Q: What is the target, and where does the binder sit?

A: It is a bacterial muconolactone isomerase domain-containing protein, possibly just one domain of it. The binder, a nanobody, covers two loops and neighboring stretches of helix and strand. All structures and binding changes here are computed, and none has been checked by measurement.

Q: The target sequence is: MDFFVTAAPGLTAEAEAYQAEEKQALNELRAEGVVSAAYVRTDGQGLVGIVHGTDLDDVKAHLARLPFVAHGYMAFDYVPIVPV

The starting nanobody, numbered sequentially rather than by an antibody scheme, is: QVQLVESGGGVVQTGDSLMLSCTVSGHSIIYFALGWFRQTPRKQREFVAAISSTGATTIYGNSVKGRFTVSRDNAKNMVYLRMNSLKPEDTAVYFCAVIPNGYFYSDDESEYYYWGQGTQVTVSS

Here is the predicted structure of the unmutated complex.
């Protein structure tokens, strides 16, 4: 299953300590094919991405590997999508 | 569209202080990380300083640490670089730049999306 995901902007100062680990975890998710696209909005209003897994619970488990998600600094909204 | 305009450059003497300003238009900087870079004709672009969107983290290039201070004024949509104890080696074109992802501050120029045109700083002996 494929999902369009979004996350709001405005992380706290505490999240900044995990920047290096967040970048590394995102690179691993990309290499595994879990994240096929990741973008920041040019207006600074958040992140968008395309993610893949067997179901919603599987995709949530994958994204929970991101330290910002694991520590509760960031949460995603999930919209199931199909190709046109 | 985000536009950046640097100002405050000029010709100064060794040991002088100077403050550069970066005026950002088109969007609020509240969720942006910002950085300063400098370029001489003979060298690759050099990282100078960066500040996170919250202002909680500032980082500096080794050649300017202890002499330069980066700060931000979100209400004015501006970023500043205060340069103290200037040396001839600080002579360069100074650029401000933006990462529109506020939790990623960086010393890597490839992570910056929006760039200003630059302002010249010349430090005489």
């Amino acid at each position: 299953m494929d999902f369009f995901v979004t996350a709001a902007p405005g992380l706290t100062a505490e999240a900044e300590a995990y920047q290096a680990e967040e970048k590394q975890a995102l690179n691993e998710l990309r290499a595994e094919g879990v994240v096929s696209a990741a973008y920041v909005r040019t207006d600074g209003q958040g992140l968008v991405g395309i993610v893949h897994g067997t179901d919603l619970d599987d995709v949530k488990a994958h994204l929970a590997r991101l330290p910002f998600v694991a520590h509760g600094y960031m949460a995603f909204d999930y919209v199931p999508i199909v190709p046109v | 569209q985000v536009q950046l305009v640097e100002s405050g450059g000029g010709v100064v003497q060794t040991g002088d202080s100077l403050m550069l300003s970066c005026t950002v238009s088109g969007h609020s900087i509240i969720y942006f990380a910002l950085g300063w870079f400098r370029q001489t004709p003979r060298k690759q672009r050099e990282f100078v300083a960066a500040i996170s969107s919250t202002g909680a983290t500032t980082i500096y290039g080794n050649s300017v640490k202890g002499r330069f201070t980066v700060s931000r004024d979100n209400a004015k949509n501006m970023v500043y670089l205060r340069m103290n104890s200037l040396k001839p080696e600080d002579t360069a074109v100074y650029f401000c730049a933006v990462i529109p992802n506020g939790y990623f501050y960086s010393d890597d120029e490839s992570e910056y999306y929006y760039w200003g045109q630059g302002t010249q700083v010349t430090v005489s002996s």

Each mutant is compared with the template, the best design so far. What does Y31I in CDR1 do?

A: It is predicted to weaken binding. Y31 lies against target P9 and G10, whereas isoleucine meets only G44, and binder H27 and F32 lose their hold on target D43 and G44. A branched side chain may fit this loop surface less well than a flat ring.

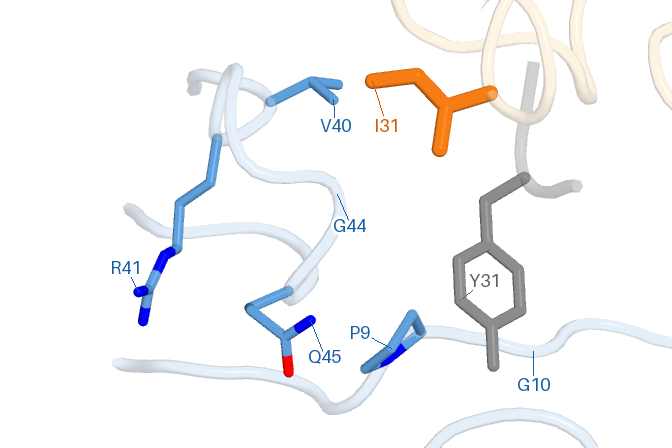
Y31I near target P9, G10 and G44, with the old side chain gray, the new one orange and target residues blue. Here and below, any dashes link polar atoms that lie close in one sampled model; the text goes by what most predictions agree on, which may be fewer bonds.

Q: What about Y31N with Y112F in CDR3?

A: This mutant is expected to be a stronger binder and becomes the template. N31 keeps the contact with target P9 and hydrogen bonds to the backbone of G44, a natural partner for a small amide. Position 112 has no lasting target contact before or after. The new bond is a plausible cause, but the replacements come together.

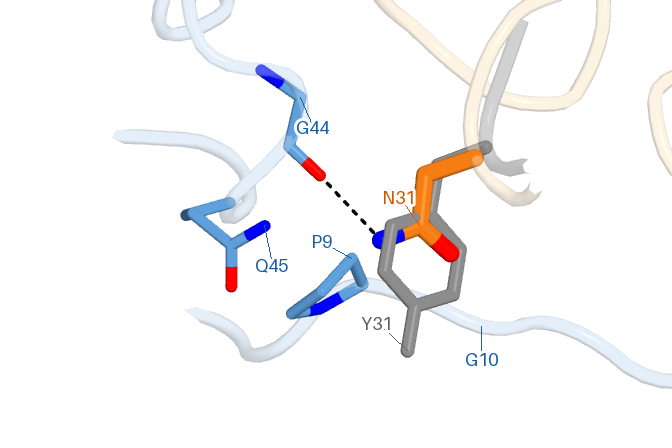
Y31N beside target P9, G10, G44 and Q45.

Q: And I99N in CDR3?

A: It is predicted to improve binding and is carried forward. Neither residue steadily touches the target, so the effect is probably indirect. Binder Y103 leaves target Q19 and F68, settles against V40 and hydrogen bonds to the A8 backbone, while binder T54 gains target T12.

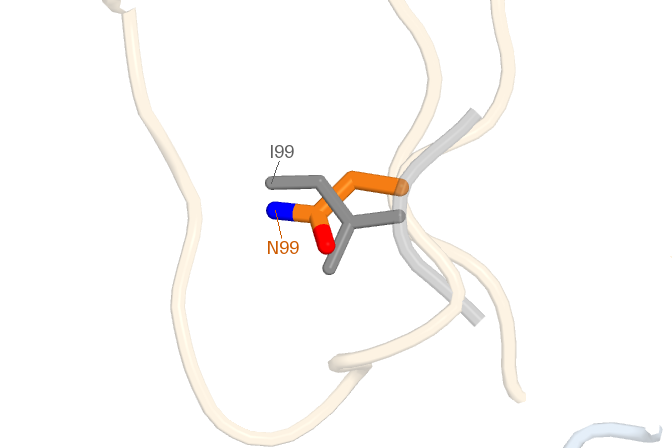
I99N, with no target residue close enough to draw.

Q: What happens with A33G in CDR1?

A: Removing that methyl group is predicted to boost binding, so G33 joins N31, N99 and F112 in the template. The contacts offer no explanation, since neither alanine nor glycine has a steady target partner.

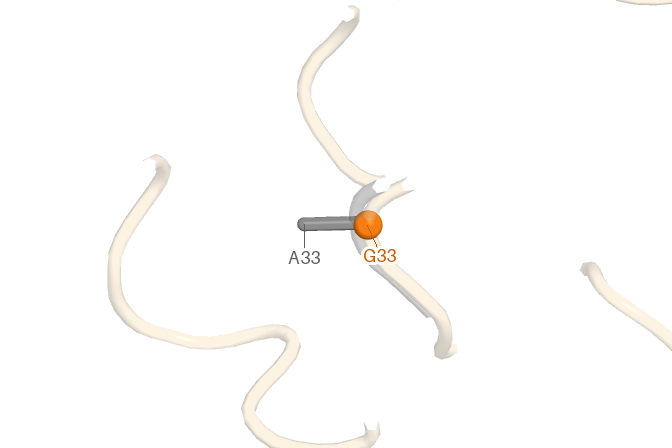
A33G, with no target residue within drawing range.

Q: How does F104I in CDR3 fare?

A: It is predicted to impair binding severely. The phenylalanine spreads across the target's helical residues Q19, E22, K23 and F68, while isoleucine reaches only Q19. Covering that surface seems to take a broad ring, and greasiness alone falls short.

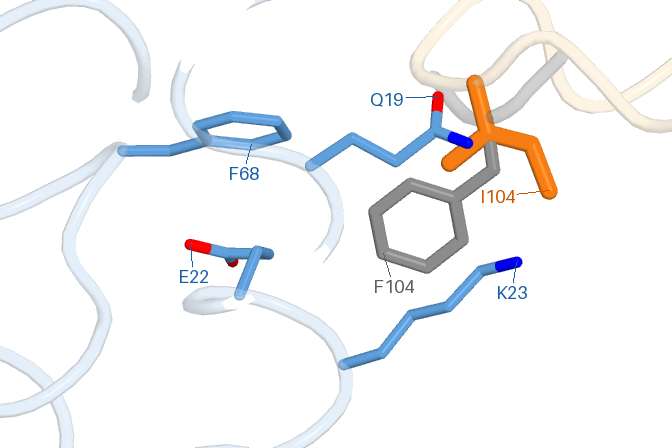
F104I against target Q19, E22, K23 and F68.

Q: And Y114W, at the end of CDR3?

A: Predicted binding is essentially unchanged, and the template keeps Y114. Tryptophan still rests on target T42 but lacks tyrosine's hydrogen bond to its backbone, and binder P100 and Y113 lose T42. The larger ring may make up for those losses.

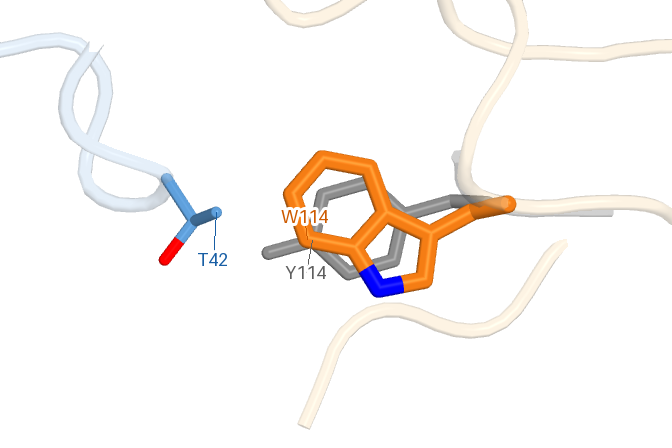
Y114W next to target T42.

Q: What do Y103P and Y113Q do together in CDR3?

A: The mutant is expected to be a much weaker binder. In the template, Y103 hydrogen bonds to the backbones of target A8 and L47 and nestles among V40, G46, L47 and M74, while Y113 leans on T42. The mutant cannot be placed reliably, so its contacts are unknown. Proline removes the ring and constrains the loop, but either replacement could contribute.

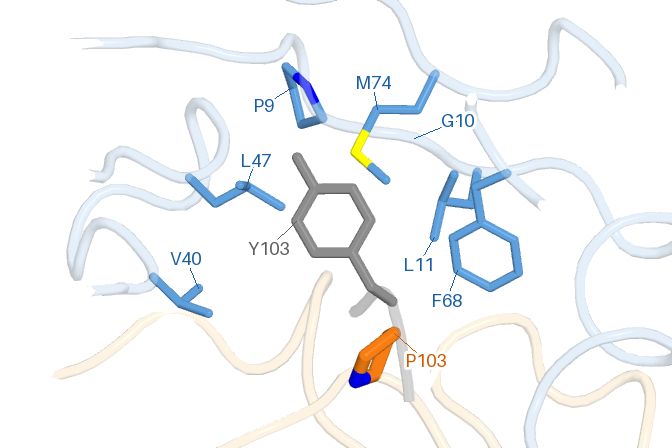
Y103P with target L11, V40, L47, F68 and M74.

Q: What about H27V in CDR1 with Y105Q in CDR3?

A: The pair is predicted to diminish binding sharply. H27 lies against target D43 and hydrogen bonds to its backbone, whereas valine merely grazes it. Q105 keeps the bond from its own backbone to target Q19 but loses the packing that tyrosine supplies. Both losses could matter.

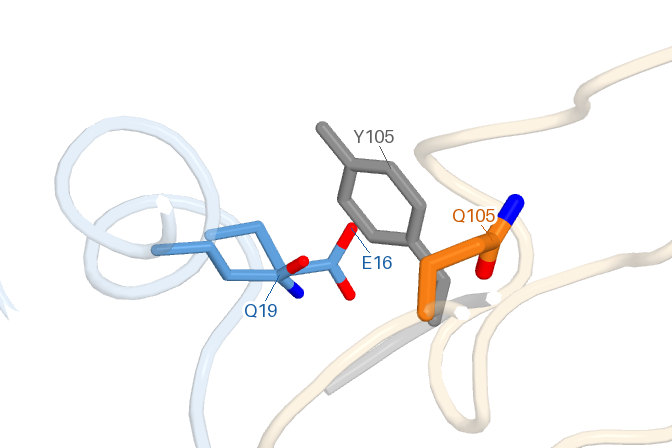
Y105Q near target E16 and Q19.

Q: How about F32R in CDR1?

A: Arginine there is predicted to weaken binding greatly. F32 covers target D43 and G44, but R32 finds no stable partner, even with that aspartate nearby. The binder shifts, and its N31 loses the bond to target G44. The ring apparently helps seat CDR1 on this loop.

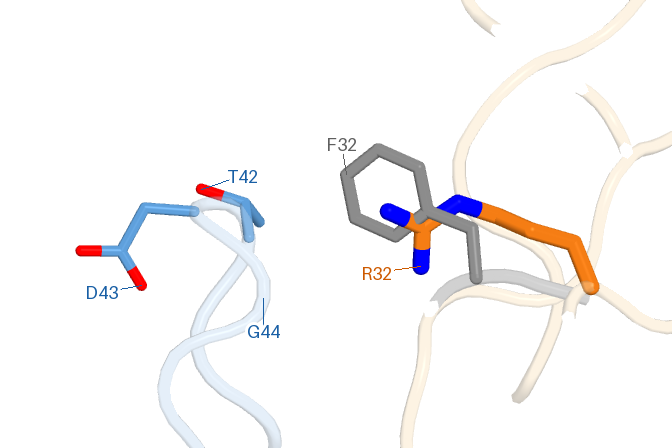
F32R beside target T42, D43 and G44.

Q: And F32L combined with Y103I?

A: A far weaker binder is expected. L32 only brushes target T42, D43 and G44. I103 trades tyrosine's backbone bonds and packing for contacts with target L11, E16 and F68, and binder T54 loses packing too. Aliphatic side chains seem poor substitutes for these rings, though their separate effects are unresolved.

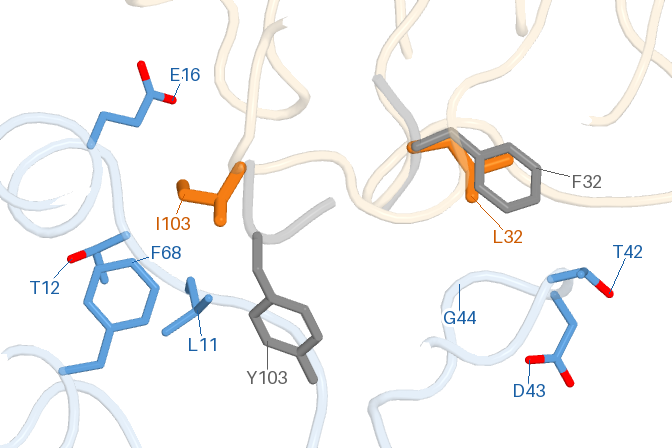
Y103I and F32L with target L11, E16, T42, D43, G44 and F68.

Q: What does N31L do?

A: It is predicted to impair binding substantially. Leucine is close to asparagine in size and still meets target P9, but it loses G44 and cannot form the side-chain hydrogen bond. This single replacement suggests that the amide itself matters.

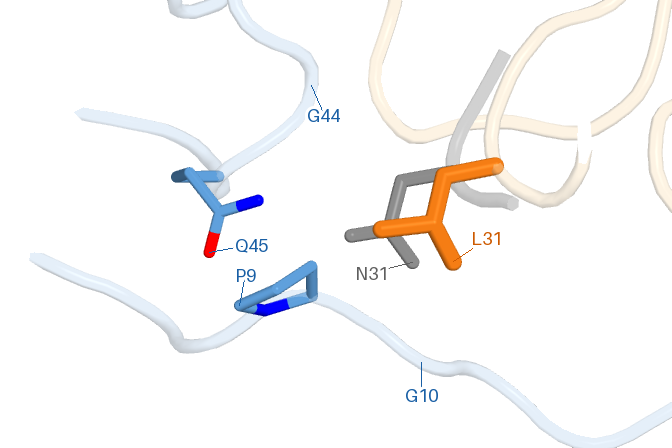
N31L beside target P9, G10, G44 and Q45.

Q: And G102L in CDR3?

A: Adding this side chain is predicted to diminish binding greatly. Glycine only skims target L11. Leucine reaches L47, but the binder moves, with its N31 losing target G44 and its F32 losing D43. There is probably too little room here, or the loop needs glycine's backbone freedom.

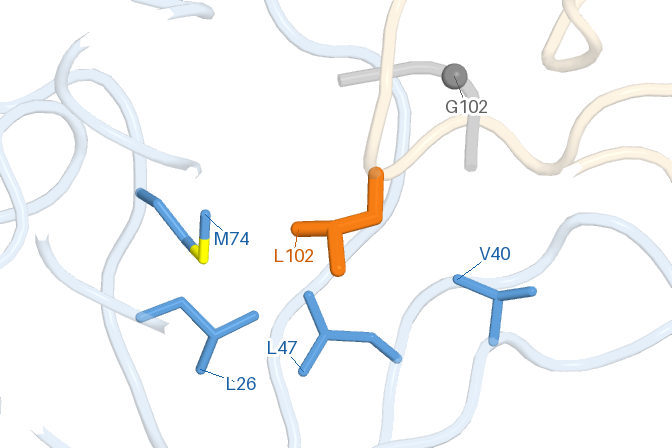
G102L near target L26, V40, L47 and M74, with the old binder laid onto the new pose.

Q: What about Y103L alone?

A: It is predicted to weaken binding drastically. Leucine touches target L11 and F68, giving up the backbone bonds to A8 and L47 and the packing around V40 and M74. With nothing else replaced, this points to tyrosine's combination of ring and hydroxyl as central to the fit.

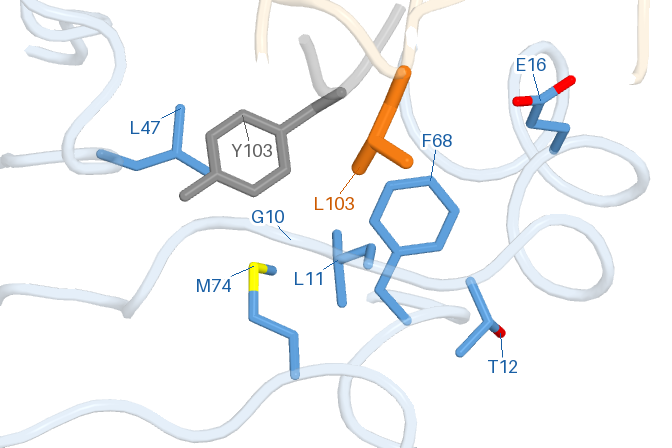
Y103L among target L11, L47, F68 and M74.

Q: What if N31Y and N99I restore those starting residues?

A: That mutant is expected to be a much weaker binder. Y31 touches target P9, G10 and G44 but lacks asparagine's hydrogen bond, and position 99 remains without steady contact. Binder E111 gains a salt bridge to target K23, which evidently does not compensate. The result agrees with the earlier predicted gains from these asparagines.

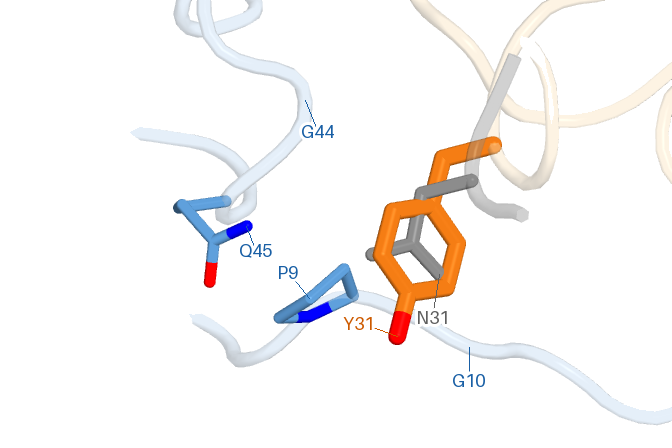
N31Y beside target P9, G10, G44 and Q45.

Q: And I30K in CDR1 with F112Y in CDR3?

A: Together they are predicted to impair binding. Neither position holds a target contact before or after, so the interface does not explain the result, and it cannot be assigned to either replacement.

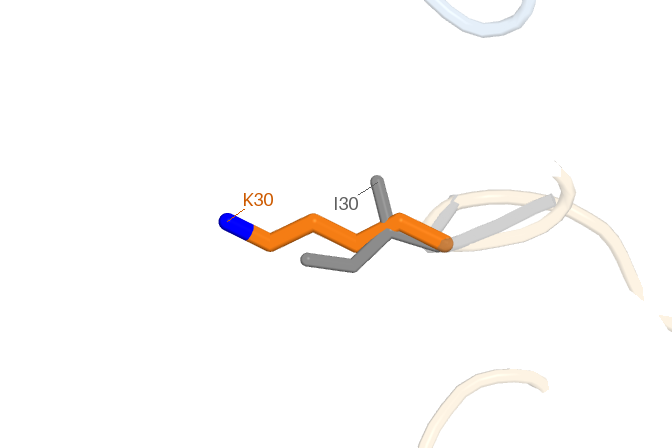
I30K, with no target residue near enough to show.

Q: How do Y103K and Y114R fare?

A: They are predicted to diminish binding steeply. K103 hydrogen bonds to the backbones of target A8 and G10 and touches L11, L47, F68 and M74, but loses V40, G46 and the bond to L47. R114 loses target T42 altogether. Placing a charge among hydrophobic residues may be costly, as may uncovering T42.

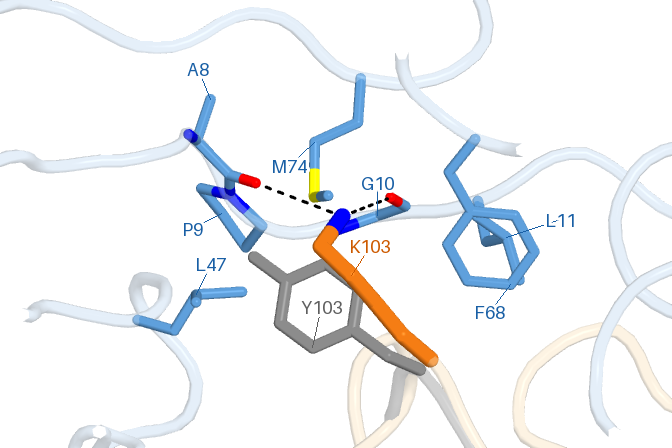
Y103K with target A8, G10, L11, L47, F68 and M74.

Q: What about T57D in CDR2 with Y113R?

A: This pair is predicted to weaken binding heavily. T57 hydrogen bonds to target E16 through both side chain and backbone, whereas aspartate puts a negative charge beside that glutamate. R113 still rests on target T42, though binder Y114 loses its bond there. Repulsion is a likely cause, but it is not isolated.

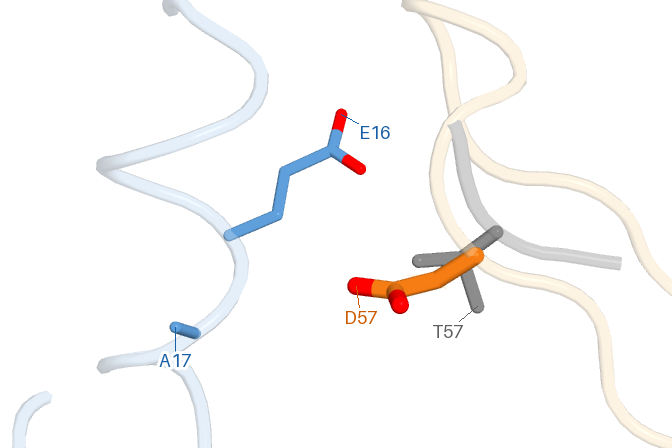
T57D next to target E16 and A17.

Q: And A56V in CDR2 with Y103W?

A: The mutant is expected to be a far weaker binder. Valine touches target A13, as alanine does. W103 meets target P9, L11, L47, F68 and M74 but makes neither of tyrosine's backbone bonds. A larger ring seems no substitute for the hydroxyl, although A56V may share responsibility.

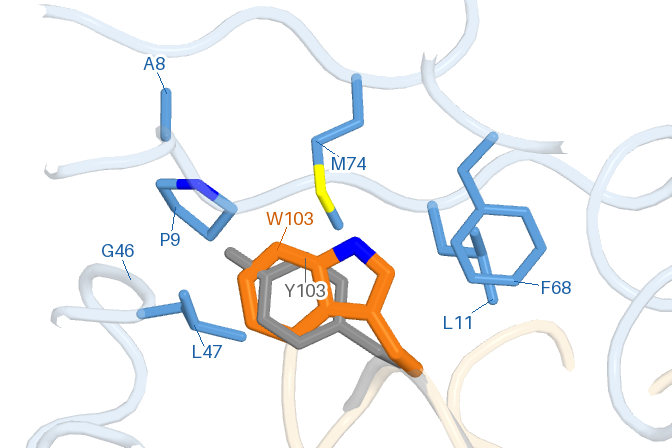
Y103W among target A8, P9, L11, L47, F68 and M74.

Q: Which design comes out best overall?

A: The template carrying Y31N, A33G, I99N and Y112F is expected to be a much stronger binder than the start, and its interface is modelled with confidence.

Its sequence is: QVQLVESGGGVVQTGDSLMLSCTVSGHSIINFGLGWFRQTPRKQREFVAAISSTGATTIYGNSVKGRFTVSRDNAKNMVYLRMNSLKPEDTAVYFCAVNPNGYFYSDDESEFYYWGQGTQVTVSS

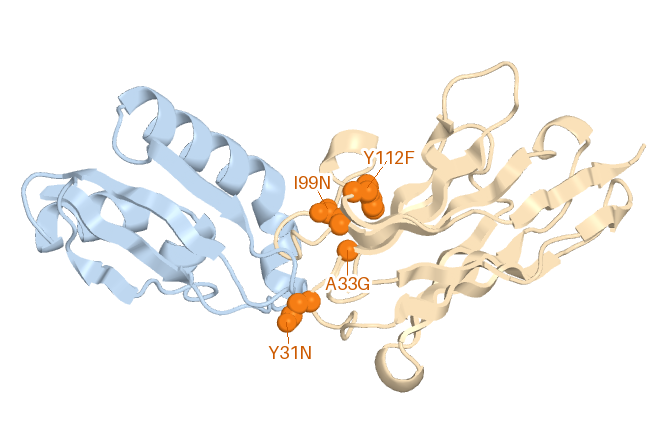
The final complex, with the target pale blue, the binder pale orange and side chains that differ from the start as orange spheres.

Q: What does this target want from a binder?

A: In CDR3, the predictions favor tyrosine at 103, packed near target V40, L47 and M74 and bonded to the target backbone. Beside it they favor glycine at 102 and phenylalanine at 104 to span the helical surface. Position 114 accepts tyrosine or tryptophan against target T42.

In CDR1, they favor asparagine at 31 for the target's G44 backbone and phenylalanine at 32 over D43 and G44. In CDR2, binder S52, T54 and T57 offer neutral hydroxyls to target E16. Binder H27, T57, Y105 and Y113 look worth keeping, though each is replaced only as part of a pair. G33 and N99 are favored without steady target contact.

The predictions argue against aliphatic or charged substitutes for the rings at 32, 103 and 104, bulk at 102, hydrophobic side chains at 31 and, more tentatively, a negative charge facing target E16.